The target was a bacterial glutaredoxin, a member of a family of small redox proteins, and the binder was a 93-residue minibinder.

Target sequence: MSERPLVTAHVATKQAAYHAEVVGEVASAIAENDVVVVGMAVNPHVKRARQALDDAKVAYTYLGYGGYHSMWKERLAIKIWAGWPTFPQIYVKGRLIGGANETVHMLETGELADLLDAPRP

Starting binder sequence: SERKELLKEVEEFLKKLRKARKEVKKLEIADLYEIADQGDKVFKKVEEMLDVEEFEEDPEKQKEPDGLLTIEPLIDELSDKIDFFEKVKKKLQ

Predicted complex (target, then binder):
């Protein structure tokens, strides 16, 4: 699904009430930066994704949202907004590519470099 | 006392978490937001009263999800929260 459905004003108000501030922060970072890693502390998959990007010399902007026991609501809001159920979430040129597994795979195949060279959608 | 009040709040939240895990297929998004919001509020009180450091998860026990929303990651998350607040309950007793 490439776009969310059109919604009534009532539904839009309810959507905004759930997660407007943190989702706005993430959306802004994605619009302003070529590679964004959305993560959290003490998560080994976040560490693995960041290490893979570092090893490949790919610069990224990191947004961290708590540890396992804090900022649960913010992380839930981001997961629901993105349609991706876990952290990390990696965005390249405005596209969610997935988590650590997808990032490692796309670095190995060269697909991530191709996305970096492509225009934003 | 503040300690006894927090213990009661933790016990009530644990009951809520266990019910949510048992009935996970019936949870709506609004239910999840309410549970997560309450969890963050209870955790903040715990952090203010106890010297609780972020627990590092055992890396060998953590799963790498396939990336789509499924019921299993939600069950795992609820179980992790139950385990954490059970530890808090023991410290408050």
């Amino acid at each position: 699904m490439s776009e969310r459905p059109l919604v009534t004003a009532h539904v839009a108000t309810k959507q905004a009430a759930y997660h407007a501030e943190v989702v706005g922060e993430v959306a802004s970072a994605i619009a302003e930066n070529d590679v964004v890693v959305v993560g959290m502390a003490v998560n080994p998959h976040v560490k693995r994704a960041r290490q893979a990007l570092d090893d490949a010399k790919v610069a990224y902007t990191y947004l961290g949202y708590g540890g396992y026991h804090s900022m649960w609501k913010e992380r839930l809001a981001i997961k629901i907004w993105a349609g991706w159920p876990t952290f990390p979430q990696i965005y390249v040129k405005g596209r969610l590519i997935g988590g650590a597994n997808e990032t490692v795979h796309m670095l190995e195949t060269g697909e991530l470099a191709d996305l970096l060279d492509a225009p934003r959608p | 006392s503040e300690r006894k009040e927090l213990l009661k709040e933790v016990e009530e939240f644990l009951k809520k978490l266990r019910k949510a895990r048992k009935e996970v297929k019936k949870l709506e998004i609004a239910d999840l937001y309410e549970i997560a919001d309450q969890g963050d509020k209870v955790f903040k009180k715990v952090e203010e009263m106890l010297d609780v450091e972020e627990f590092e998860e055992d890396p060998e026990k953590q799963k790498e999800p396939d990336g789509l929303l499924t019921i299993e990651p939600l069950i795992d998350e609820l179980s992790d929260k139950i385990d954490f607040f059970e530890k808090v309950k023991k410290k408050l007793q």

The site on the target included a loop from G67 to M71, the helix from W72 to I80, and a loop from G83 to P88. Around these lay Y18 and H19, the stretch from V42 to R48, and G99 to E102. All structures and outcomes here came from computational prediction, and none was confirmed by experiment. Each round altered the parent sequence, meaning the best design up to that point.

## Round 1

Three binder loop residues changed: F to K at position 55, E to P at 56, and P to K at 65. F55 had no steady contact, E56 grazed target V42, and P65 rested on T86.

Predicted engagement of the target persisted essentially unchanged, and the parent was kept. K55 and K65 made backbone hydrogen bonds with target H69 and T86, respectively, and P56 packed on Y68. Binder E77 lost its hold on target W72, perhaps offsetting those gains.

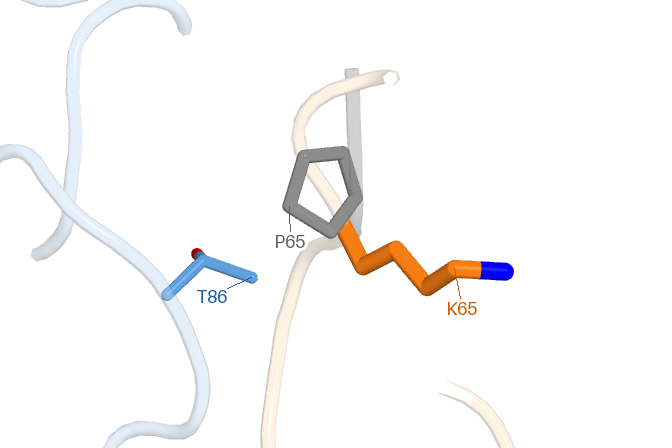
P to K at position 65 beside target T86, with the old side chain gray, the new one orange and target residues blue. Throughout, dashed lines are the polar contacts of just the one model drawn; the discussion ignores those that don't recur across predictions.

## Round 2

The changes were I to P at position 29, in helix 2, and K to M at 81, in helix 3. I29 packed on target I80, while K81 lay against W72 and hydrogen-bonded to the Y68 backbone.

The modelled interaction was far weaker than the parent's, and both changes were dropped. No reliable bound arrangement emerged. Methionine cannot supply lysine's side-chain hydrogen bond, a possible cause that this pairing could not isolate.

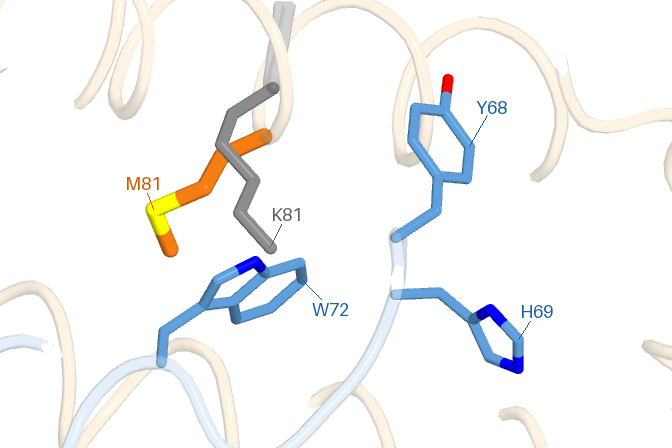
K to M at position 81, with target Y68, H69 and W72.

## Round 3

This round changed D to E at position 40, Q to F at 62, and L to F at 69. D40, in helix 2, hydrogen-bonded to the target backbone at M71, W72 and K73. Loop residues Q62 and L69 packed on target P44 and P85, respectively.

The predicted complex was much weaker, with no dependable placement of the binder, so the parent stayed. Glutamate's extra carbon may have misplaced the carboxylate, though either phenylalanine could also have interfered.

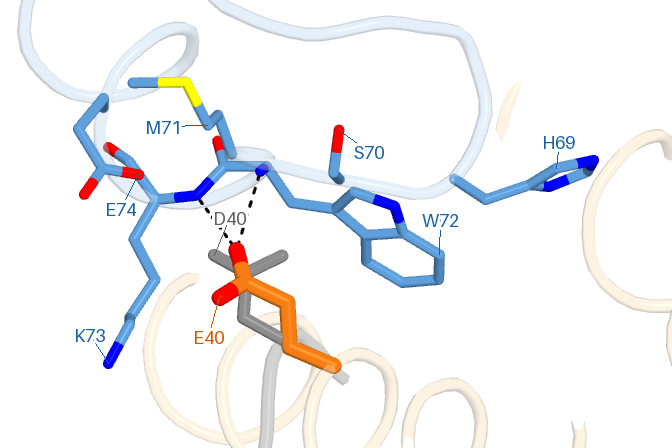
D to E at position 40, with target H69 through E74.

## Round 4

The changes were Y to L at position 33 and F to K at 55. Y33, in helix 2, covered target Y18, K73, L76, A77 and I80, whereas F55 had no regular partner.

The prediction was favorable, and this variant became the parent. L33 kept target Y18, L76 and A77, while K55 only brushed V42 and Y68. In the binder's loop, E54 hydrogen-bonded to the target Y68 backbone, E56 formed a salt bridge with K47, and P59 met P44. Leucine may have suited that largely nonpolar patch, or the loop may have settled better.

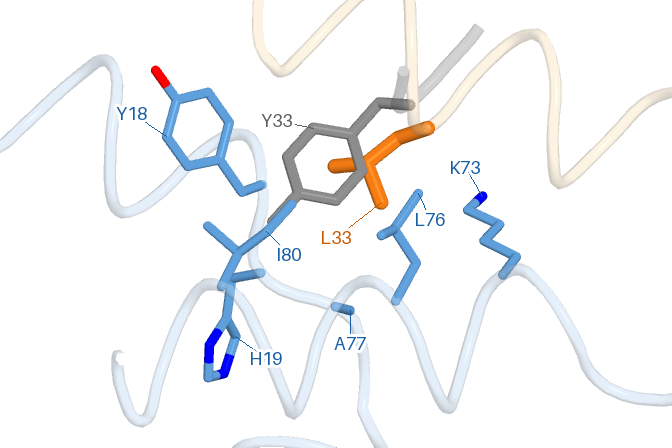
Y to L at position 33, with target Y18, H19, K73, L76, A77 and I80.

## Round 5

Helix 2 received L to I at position 32 and D to I at 40. L32 skimmed target L76, and D40 bonded to the M71 to K73 backbone.

Versus the parent, this variant was predicted to be a far weaker binder and was discarded. I32 still skimmed L76. I40 packed on M71, W72 and K73 but could not hydrogen-bond. Backbone NH groups at the start of a helix welcome a carboxylate, so losing it was the likelier cause.

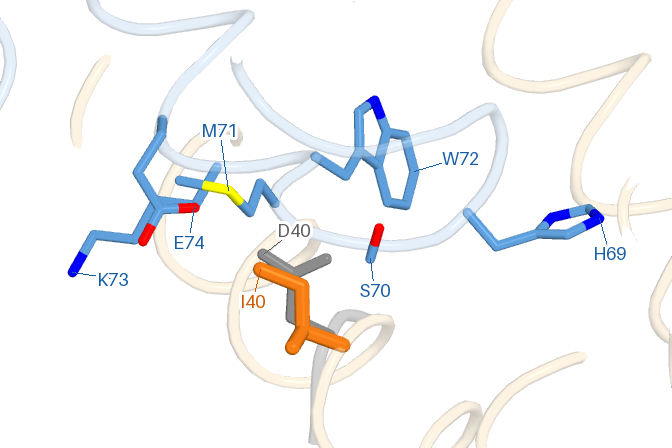
D to I at position 40, with target H69 through E74.

## Round 6

The changes were F to Y at position 43, D to S at 66, and L to P at 68. F43, in helix 2, packed on target H69 and S70. In the loop, D66 had no lasting contact and L68 lay on target G83, W84 and P85.

The computed binding was superior to the parent's, and all three changes were carried forward. Y43 kept the same partners, S66 hydrogen-bonded to target E102, and P68 touched its patch only lightly. Binder E64 gained packing on G99 and N101. Replacing an acid with a hydrogen-bond donor near E102 plausibly helped, although no change was tested alone.

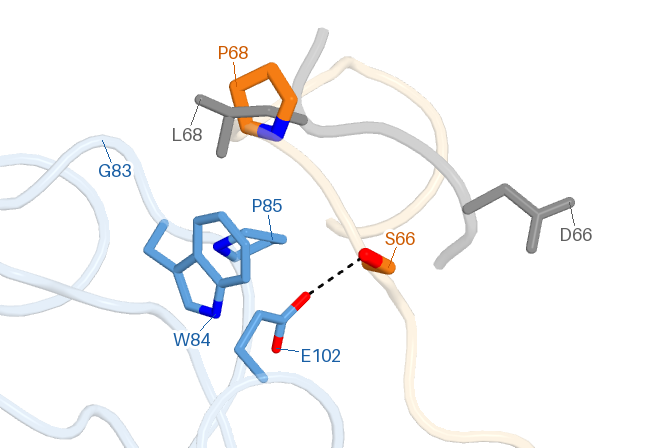
L to P at position 68 and D to S at 66, with the old binder laid onto the new pose beside target G83, W84, P85 and E102.

## Round 7

The loop took E to W at position 57 and P to V at 68. E57 packed on target Y68, and P68 lightly touched G83, W84 and P85.

Predicted engagement waned, and the parent stood. W57 reached target P44 as well as Y68, and V68 brushed only P85. Binder E54 lost its hydrogen bond to the H69 backbone, suggesting that the added bulk or the missing proline had shifted the loop.

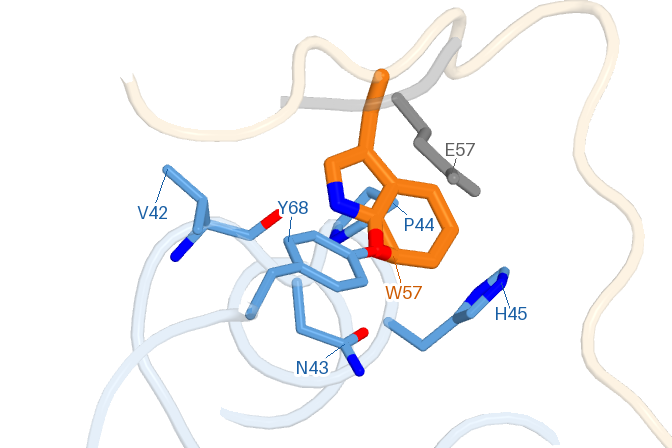
E to W at position 57, with target V42 through H45 and Y68.

## Round 8

The changes were K to Q at position 55, E to L at 56, and F to I at 84. K55 grazed target V42 and Y68. E56 packed on V42 and P44 and paired with K47, while F84, in helix 3, rested on H69.

This binder formed a weaker modelled interaction than the parent and was set aside. Q55 had no steady contact, L56 only grazed Y68 and H69, and I84 stayed on H69. Losing the K47 salt bridge, along with binder E54's bond to H69, probably loosened the loop.

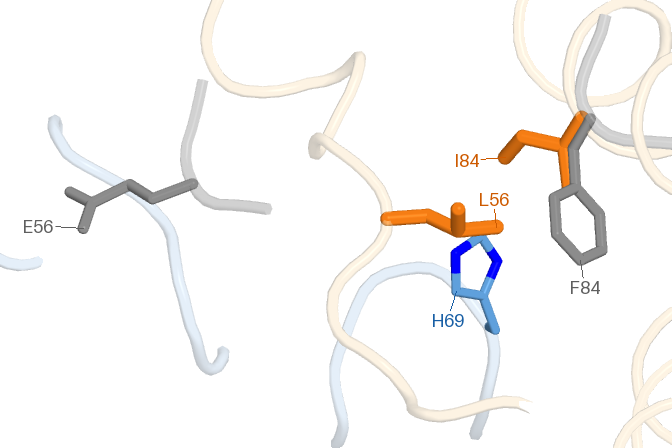
E to L at position 56 and F to I at 84, with the old binder laid onto the new pose beside target H69.

## Round 9

This round changed E to D at position 53, L to N at 78, and F to Y at 84. Loop residue E53 barely reached target H69. In helix 3, L78 packed on W72 and F84 on H69.

The predicted complex was much weaker, and nothing was retained. D53 lost contact, but N78 and Y84 kept their partners, so the contacts explained little. A polar asparagine may have been a poor neighbor for the tryptophan ring.

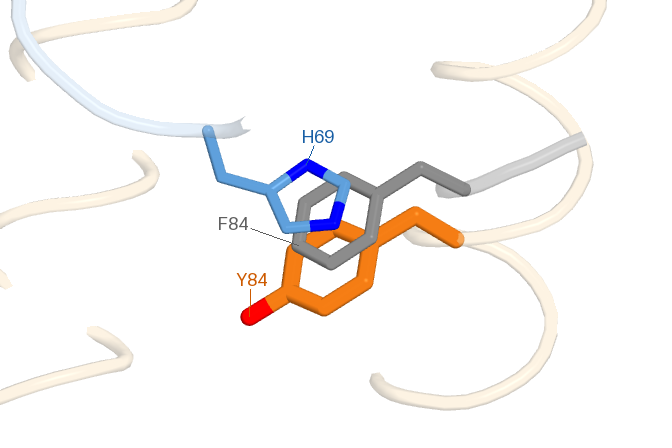
F to Y at position 84, with target H69.

## Round 10

The changes were Y to I at position 43, V to L at 52, and E to L at 56. Y43 packed on target H69 and S70, loop residue V52 grazed H69, and E56 met V42, P44 and K47.

The computed effect was unfavorable, leaving the parent in place. L52 packed on H69, but I43 no longer reached S70 and L56 kept only V42. As in round 8, leucine removed the K47 salt bridge, a plausible shared cause.

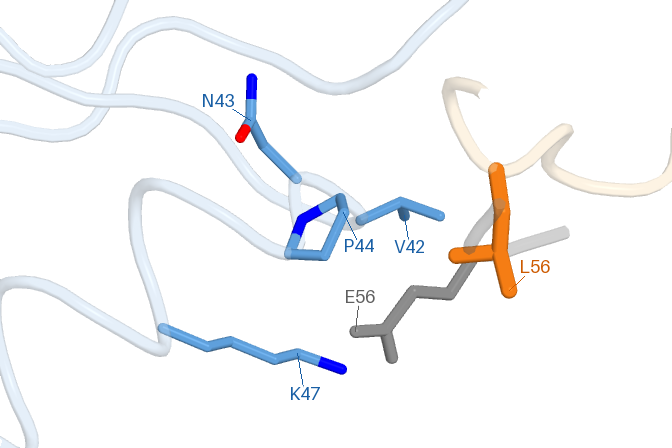
E to L at position 56, with target V42, N43, P44 and K47.

## Round 11

The changes were G to N at position 39 and E to M at 54. G39, in helix 2, barely met target W72. E54 packed on G67 and H69 and hydrogen-bonded to the Y68 and H69 backbone.

Against the parent, the variant was expected to bind far more weakly and was dropped. N39 packed on W72 and bonded to the H69 backbone, but M54 had no steady contact and binder L17 lost W72. The loop probably lost an anchor, and asparagine may also have crowded the tryptophan.

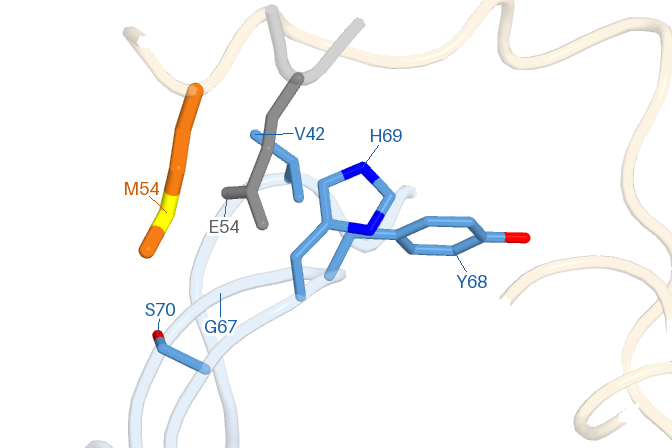
E to M at position 54, with target V42 and G67 through S70.

## Round 12

This round changed I to P at position 29 and P to H at 73. I29 packed on target I80, and P73, in helix 3, on P85.

Predicted binding was superior, and the variant became the parent. Both new residues kept those partners, while binder L69 gained target W84 and E77 packed on W72. Removing a proline may have let helix 3 seat better. P29 was evidently tolerated here, which pointed toward M81 as the trouble in round 2, although the parents differed.

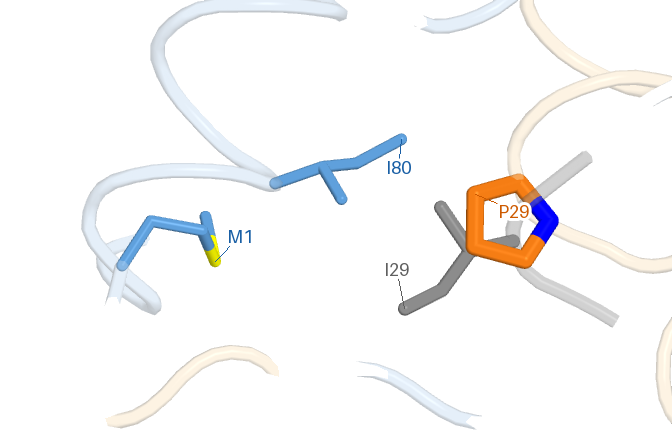
I to P at position 29, with target M1 and I80.

## Round 13

The changes were F to Y at position 13, in helix 1, and E to M at 77. F13 skimmed target W72, while E77 packed on it and formed a salt bridge with K79.

Modelled engagement declined, and the parent was kept. Y13 still skimmed W72, but M77 made only glancing contacts with W72, L76, K79 and P85. The lost charge pair was the likelier explanation.

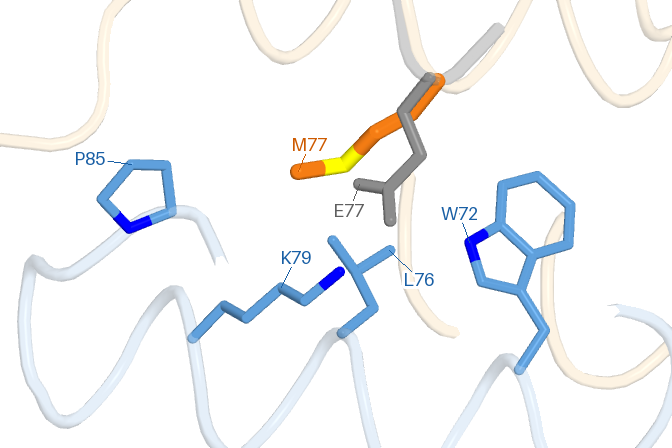
E to M at position 77, with target W72, L76, K79 and P85.

## Round 14

The changes were G to S at position 67, L to F at 69, and K to F at 81. G67 brushed target W84 and P85. L69 packed on I80, G83, W84 and P85, with a backbone hydrogen bond to G83. K81 bonded to the Y68 backbone and lay on W72.

The predicted interaction was weaker than the parent's, and the changes were discarded. S67 brushed P85, F69 shifted toward L76 and K79, and F81 packed on H69 and W72. The hydrogen bonds to G83 and Y68 disappeared, and aromatic packing apparently did not compensate.

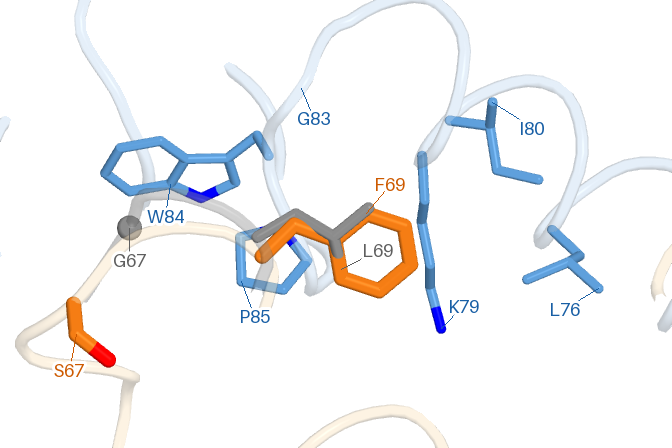
L to F at position 69 and G to S at 67, with target L76, K79, I80, G83, W84 and P85.

## Round 15

This round changed E to R at position 34, in helix 2, and E to F at 53. E34 had no steady contact, and E53 grazed target H69.

The predicted complex was about as tight as before, so the parent remained. R34 found no partner and F53 still only grazed H69, suggesting that both positions were peripheral. Binder E64 lost contacts with target G99 and N101 at no evident cost.

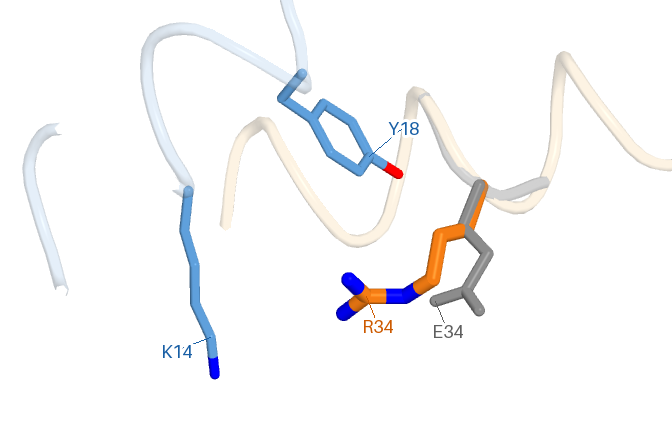
E to R at position 34, with target K14 and Y18.

## Round 16

The changes were D to A at position 40 and E to L at 77. D40 bonded to the target's M71 to K73 backbone, and E77 met W72 and K79.

The prediction was strongly unfavorable, and both changes were rejected. A40 and L77 barely touched the target, and binder L17 and L78 lost W72. Removing both carboxylates probably unseated the helices around that ring.

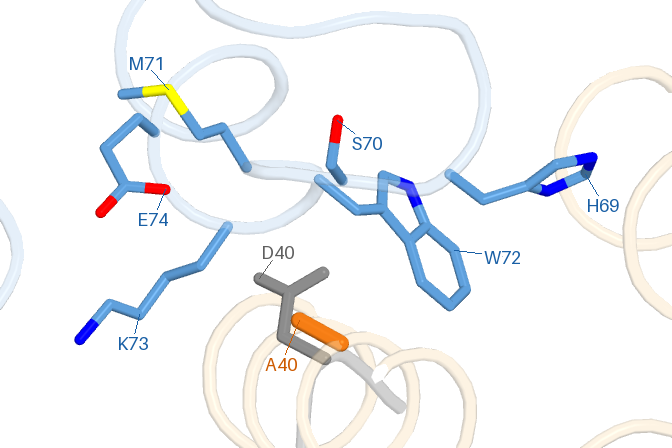
D to A at position 40, with target H69 through E74.

## What the predictions favor

The best design came from round 12 and carried P29, L33, Y43, K55, S66, P68 and H73. Its interface was modelled with confidence, and it was predicted to bind far better than the start.

Final binder sequence: SERKELLKEVEEFLKKLRKARKEVKKLEPADLLEIADQGDKVYKKVEEMLDVEEKEEDPEKQKEPSGPLTIEHLIDELSDKIDFFEKVKKKLQ

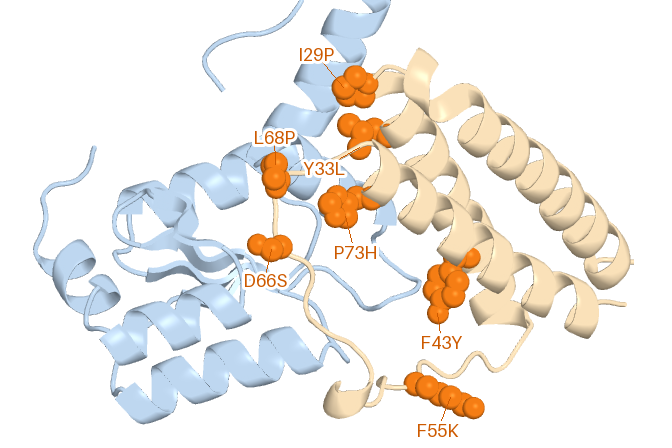
The final complex, with the target pale blue, the binder pale orange and side chains that differ from the start as orange spheres.

The predictions favored surrounding target W72 with binder L17, A36, L78 and the aliphatic parts of E77 and K81. Aromatic Y43 and F84 flanked target H69. Compact nonpolar residues suited the neighboring surface, with L33 on target Y18, L76 and A77, P29 on I80, and L69 on I80 through P85.

Polar anchors accompanied this packing. The clearest was aspartate at binder position 40, against the target's M71 to K73 backbone: every variant replacing it, even with glutamate, fared far worse. The models also favored E54 and K81 facing the target backbone around Y68, acids at 37, 56 and 77 opposite K73, K47 and K79, and a small hydrogen-bond donor at 66 near E102.

Since changes always came in groups, these assignments remained inferences. The main thing to avoid was trading a well-placed hydrogen bond or salt bridge for a hydrophobic side chain, even one that still packed against the target.